The target is an HTH luxR-type domain-containing protein from Bacteroidota.

Target sequence: MMSCDLLSDAELITALKEGEEQAFGEIYERYWKELYRKANHILQDPDAAVDVLQDVFLSLWQRRAQVDIQVLKPYLHQALRFSVLKAIRKLKTDRQFYERLMEVTTEIISENPLLFKEQQQLIQNLIDNLPEDCKQAFLLSREQEMTYKQIANLLNISEKTVEKRISKSLKMIRASLNIETCITILLWYEIHR

Starting minibinder: MSERERLRRLRRRFRRAVERAFERLDEKRRANPDGRPSEEEIVEAFVEPAALFLLLAERLARQ

Predicted starting complex, target first:
Amino acid sequence: MMSCDLLSDAELITALKEGEEQAFGEIYERYWKELYRKANHILQDPDAAVDVLQDVFLSLWQRRAQVDIQVLKPYLHQALRFSVLKAIRKLKTDRQFYERLMEVTTEIISENPLLFKEQQQLIQNLIDNLPEDCKQAFLLSREQEMTYKQIANLLNISEKTVEKRISKSLKMIRASLNIETCITILLWYEIHR
Amino acid sequence: MSERERLRRLRRRFRRAVERAFERLDEKRRANPDGRPSEEEIVEAFVEPAALFLLLAERLARQ
Repeated sequence: MMSCDLLSDAELITALKEGEEQAFGEIYERYWKELYRKANHILQDPDAAVDVLQDVFLSLWQRRAQVDIQVLKPYLHQALRFSVLKAIRKLKTDRQFYERLMEVTTEIISENPLLFKEQQQLIQNLIDNLPEDCKQAFLLSREQEMTYKQIANLLNISEKTVEKRISKSLKMIRASLNIETCITILLWYEIHR
Repeated sequence: MSERERLRRLRRRFRRAVERAFERLDEKRRANPDGRPSEEEIVEAFVEPAALFLLLAERLARQ
């Protein structure tokens, strides 16, 4: 029988879905150092980073039959980002952890400056491509902080129509988001607090 | 209202939107203790933070 360390990631995913503990162990061995380093780099807290790592792998095992994993490495990094976001929420009541996160956030963005610029450009292009009536309502609400009632009066339309246009704008923004964008948004905000 | 005060208010709105996004994700997790929010659920929770982030980034880039 071939050892799991010789299997491709795709073969490991298949074996994992069948409940093979050896495949799970091999996935852990391939990725734990990479995931740990990333979590600890962001959190600057080895214990919190271990907790994040454990959450990622426990969830993988528990949900192995339900999740549809196309490519293993991106899946694990997505799971890590979510667990880190959860850990950051827990740590925001601890001012010391917020200060560490700010320092790490600055370092991460300096390592990936093109990622930030690319994400900003994608979102700007999205706003520019909104239908004009939706864009108008969206900007009045978000840039000028007008209430739906104020917008409705200004544009001579119903409040229901204003809500519909803003909702459509938000749906189009949602279509452009992914996990990397969400992480970039959070890190950027922490830098500019 | 000054531009600096407007920017400070926008930053506060963005912070609150991020906090609400985490609260929504926590609610999803508690409603399904064996599950994790999907990527789609995470993205949905971050739509409002993303909208406010864009406005913040645009204003800072235009300095």

Nothing here is measured at the bench: every structure and every outcome comes from a structure prediction model.

## Design 1: Reversing a charge

What does R15->E do in the binder's first helix? It makes little difference in silico, so the starting design remains the parent. Arginine and glutamate both rest against the target's Y189, which suggests that this contact cares little about the sign of the charge.

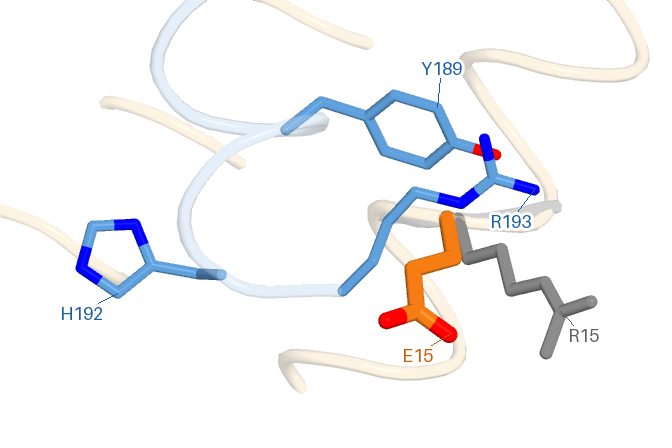
R15->E with the parent overlaid on the new pose, showing the old side chain in gray, the new one in orange and target residues Y189, H192 and R193 in blue. Throughout, dashed lines are the polar contacts of just the one model drawn; only those that persist from model to model count as bonds in the text.

## Design 2: Leucine to arginine

How does L54->R fare in the second helix? It outperforms the parent by a wide margin in silico and takes its place. The leucine lies against the target's I123 and I127. Arginine keeps both, adds Q124 and forms a salt bridge with the target's D128, while the binder's pose shifts. Its long hydrocarbon stem probably does the leucine's job, leaving the charged tip free to pair with the acid.

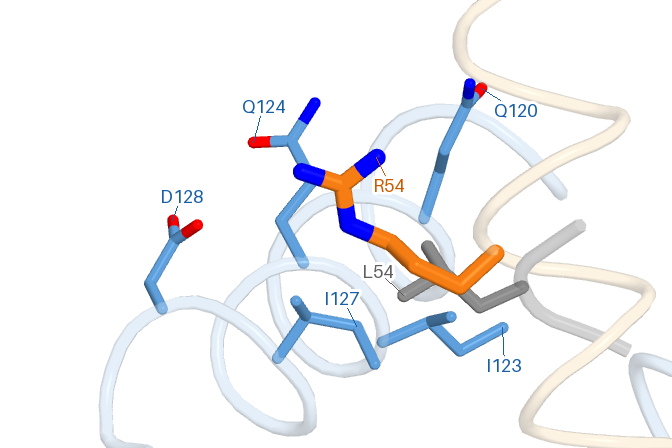
L54->R beside target residues I123, Q124, I127 and D128.

## Design 3: A ring and a longer acid

What comes of R15->F/D26->E, both in the first helix? The pair outperforms the parent in silico, and both edits carry forward. Where arginine meets only the target's Y189, phenylalanine also reaches W188, H192 and R193. Nearby, the binder's R11 gains a hydrogen bond to the backbone of H192.

Neither acid at position 26 makes a lasting contact. A ring settling among aromatic neighbors is the likelier explanation, though the edits are not tested separately.

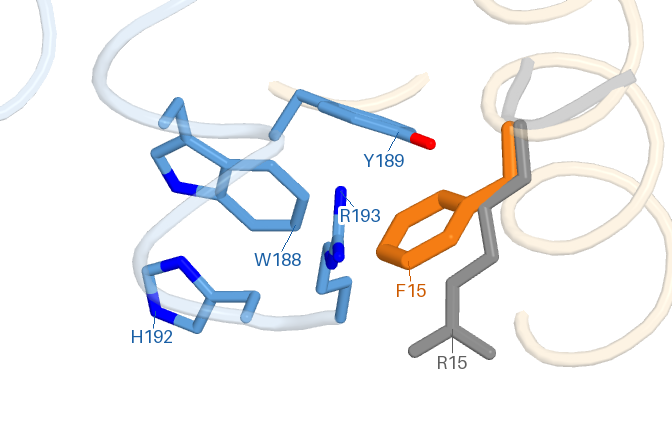
R15->F with target residues W188, Y189, H192 and R193.

## Design 4: An edit in each helix

And if F15->R/V47->I restores the arginine while enlarging a valine in the second helix? This design underperforms the parent in silico. Position 15 falls back to the target's Y189 alone, and the binder's R11 loses its hydrogen bond. Isoleucine at 47 keeps the target's L170 and R174 but drops I173. The result fits a role for the ring at 15, but either edit could contribute.

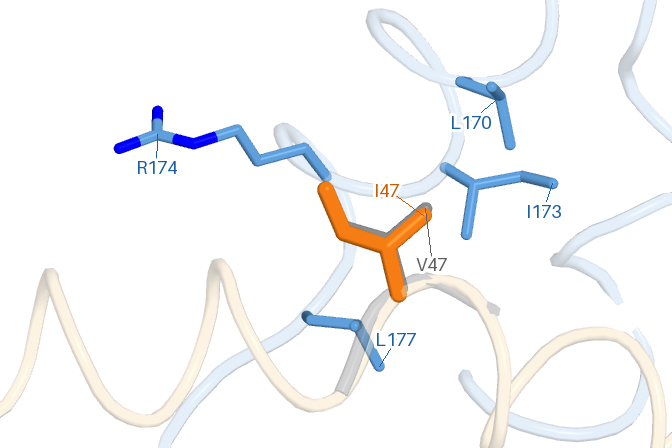
V47->I near target residues L170, I173 and R174, with the parent overlaid on the new pose.

## Design 5: The loop and beyond

Does R36->E/I42->M, in the loop and the second helix, change anything? In silico it comes out about level with the parent, which stays. The binder's R36 has no stable partner, and glutamate only grazes the target's R63 and F82. Methionine at 42 keeps the target's I179 and adds F82 and L85 as the pose shifts. The binder's F22 and P37 gain contacts too, while its F46 leaves the target's I185, so gains and losses may cancel.

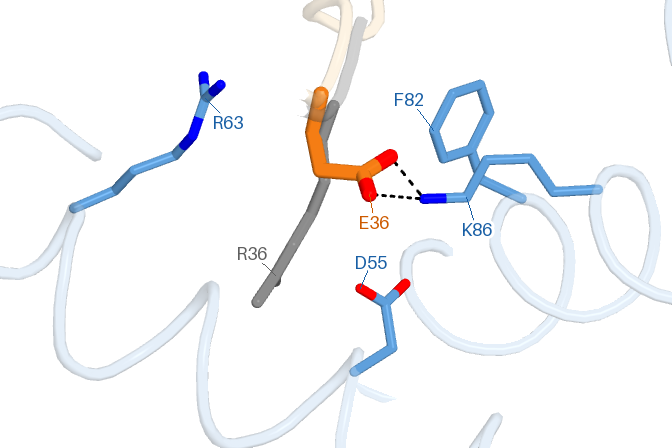
R36->E near target residues R63 and F82, with the parent overlaid on the new pose.

## Design 6: A leucine and an amide

What happens with V43->L/E48->N in the second helix? It underperforms the parent severely in silico. In the parent, V43 nestles among the target's R174, L177, N178 and C182, and E48 forms a salt bridge with the target's R142. The variant cannot be placed reliably, so its contacts offer no explanation. Crowding at 43 and the missing charge at 48 are both plausible causes.

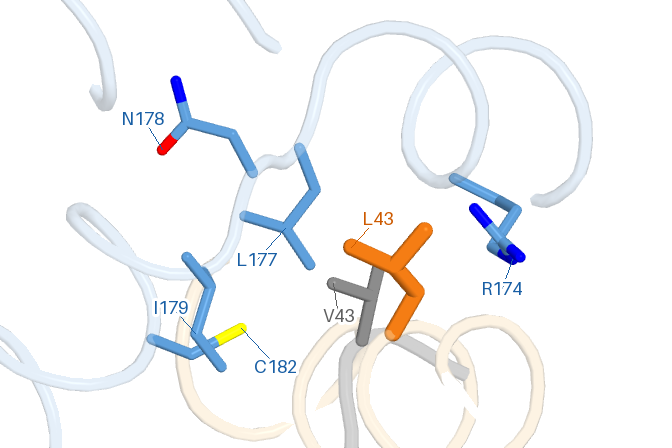
V43->L overlaid on the parent's pose, with target residues R174, L177, N178 and C182.

## Design 7: Down to glycine

How about E48->G alone? The glycine variant underperforms the parent in silico. Removing the side chain removes both the packing and the salt bridge with the target's R142. That probably explains the drop, although glycine also tends to loosen a helix.

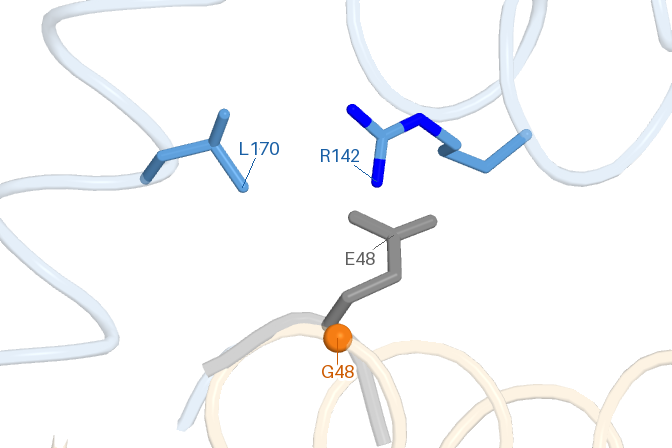
E48->G beside target residues R142 and L170.

## Design 8: Tyrosine and leucine

Where does V43->Y/R54->L land? Far behind: it underperforms the parent heavily in silico. Leucine at 54 still touches the target's I123, Q124 and I127, but gives up the salt bridge to D128 and a hydrogen bond to the backbone of Q124.

Tyrosine at 43 loses the target's R174 and hydrogen-bonds to the backbone of I179, a residue that the binder's E39 and I42 no longer touch. Design 2 suggests that the leucine accounts for much of the loss, leaving the tyrosine's share unclear.

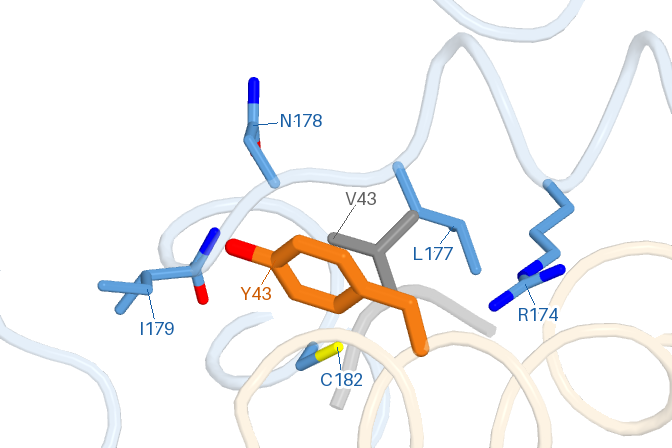
V43->Y among target residues R174, L177, N178, I179 and C182.

## Design 9: One smaller, one larger

What does F22->L/A57->M bring, with an edit in each helix? It outperforms the parent in silico and becomes the new one. Phenylalanine at 22 lies against the target's L186 and Y189, whereas leucine meets F97, Y98 and L186. Alanine at 57 has no consistent partner, but methionine is long enough to reach the target's W188. Both edits plausibly improve the nonpolar fit, and neither can be credited alone.

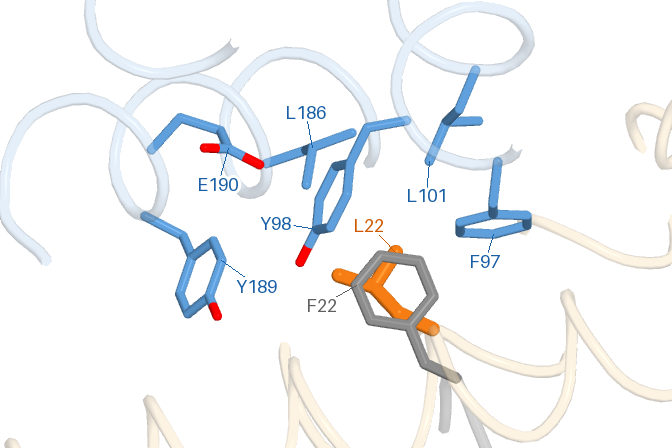
F22->L with target residues F97, Y98, L186 and Y189.

## Design 10: A branch and a hydroxyl

How does the binder respond to F15->I/A50->S? In silico it underperforms the parent by a large margin. Isoleucine at 15 retains only the target's Y189, losing W188, H192 and R193. Serine at 50, in the second helix, touches the target's L177 as alanine does, but brings a polar group to a greasy contact. Either change could be costly.

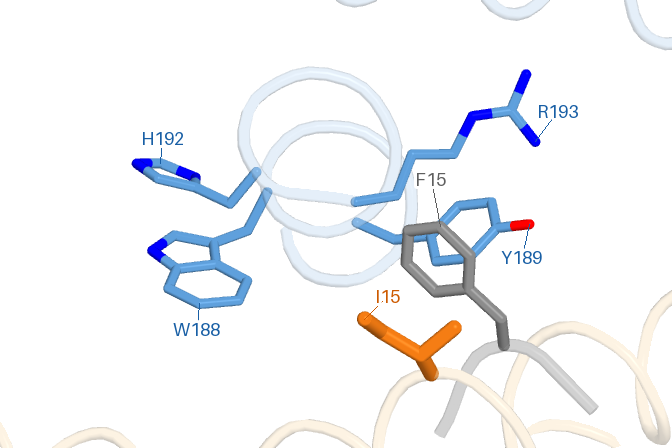
F15->I beside target residues W188, Y189, H192 and R193.

## Design 11: Swapping charged residues

What follows from D34->E/E48->R? The design underperforms the parent in silico. In the loop, position 34 loses only a glancing contact with the target's R100. At 48, the salt bridge gives way to a positive charge close to the target's R142, which seems the more likely cause.

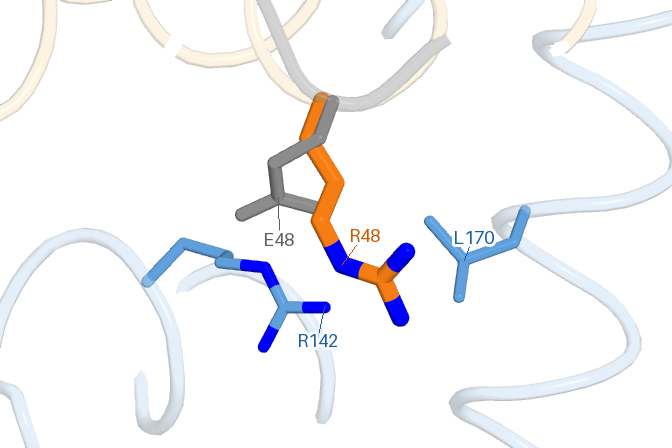
E48->R with target residues R142 and L170.

## Design 12: Valine in the loop

Does R36->V matter? Hardly: it roughly ties with the parent in silico and is not kept. Arginine only brushes the target's R100 and V104, and valine finds no regular partner. The binder's V43 also slips off the target's R174 at no evident cost. The side chain at 36 appears to contribute little.

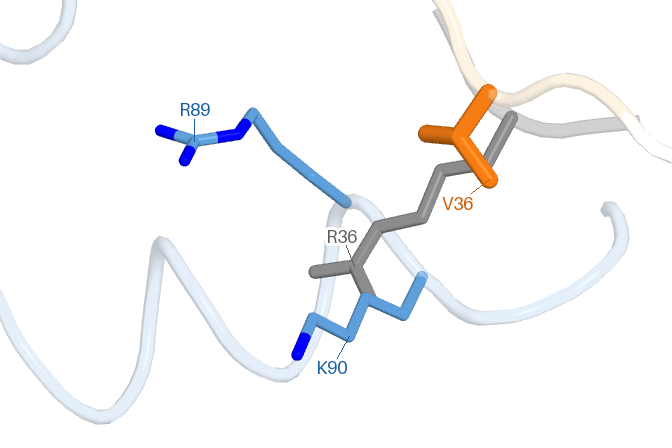
R36->V near target residues R89 and K90, with the parent overlaid on the new pose.

## Design 13: Replacing two arginines

What is the effect of R36->I/R54->Y? It underperforms the parent in silico. Tyrosine at 54 covers the target's I123 and I127 but loses the links to Q124 and D128. The pose shifts, with isoleucine at 36 meeting the target's Y75, Q78 and A79, while the binder's R13 loses its salt bridge to E145 and its F15 leaves W188. Since position 36 tolerates other edits, suspicion falls mainly on 54.

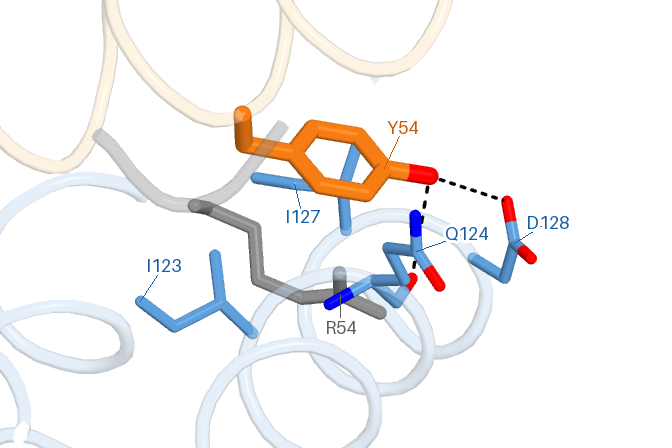
R54->Y beside target residues I123, Q124, I127 and D128.

## Design 14: Acid to aromatic

How does E48->W compare? Tryptophan underperforms the parent's glutamate dramatically in silico. It spreads across the target's F138, R142 and L170 but cannot form the salt bridge. Because even glycine costs less here, the ring's bulk may add a penalty beyond the lost charge.

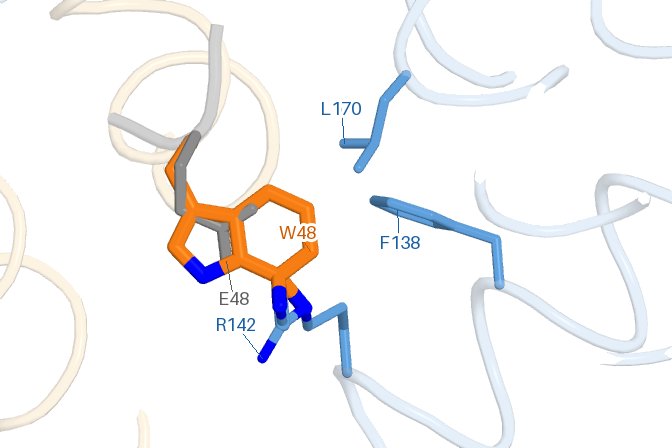
E48->W among target residues F138, R142 and L170.

## Design 15: Two neutral side chains

What about E48->N/R54->M? In silico, this pair greatly underperforms the parent. Asparagine hydrogen-bonds to the target's R142, and methionine lies on the target's I123 and I127, but the salt bridges to R142 and D128 are gone. Neutral stand-ins seem unable to replace the charges, though the cost cannot be divided between the edits.

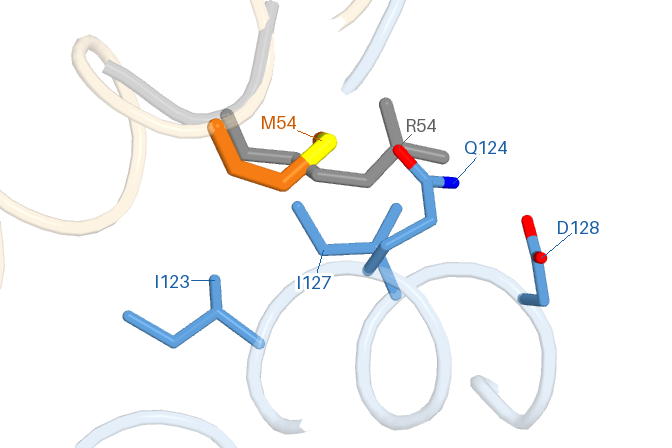
R54->M with target residues I123, Q124, I127 and D128.

## What this target wants

The best of the series is design 9, which carries R15->F/F22->L/D26->E/L54->R/A57->M. It far outperforms the starting design in silico, and its interface is predicted with confidence.

Final sequence: MSERERLRRLRRRFFRAVERALERLEEKRRANPDGRPSEEEIVEAFVEPAALFRLLMERLARQ

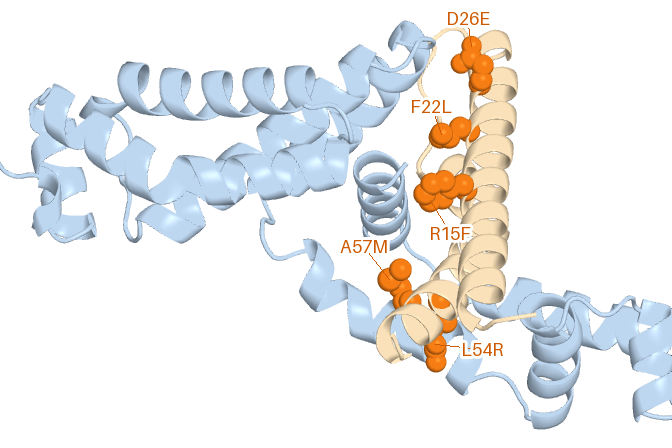
The final complex, with the target in pale blue, the binder in pale orange and side chains that differ from the start as orange spheres.

The predictions favor nonpolar packing anchored by matched charges. On the binder's second helix, they call for arginine at 54, lying across the target's I123 and I127 to reach D128, and glutamate at 48, paired with the target's R142. Every design that gives up either one falls behind, even when the replacement touches more of the target.

On the first helix, they favor phenylalanine at 15 against the target's W188, Y189 and H192. Leucine at 22 and methionine at 57 help as a pair, facing the target's F97 and W188 respectively. Small nonpolar residues at binder positions 43, 47 and 50 are the safer choice, though these are only ever changed alongside other edits. Loop position 36 appears permissive. The changes to avoid are neutral, bulky or positive residues at 48, uncharged ones at 54, and losing the ring at 15.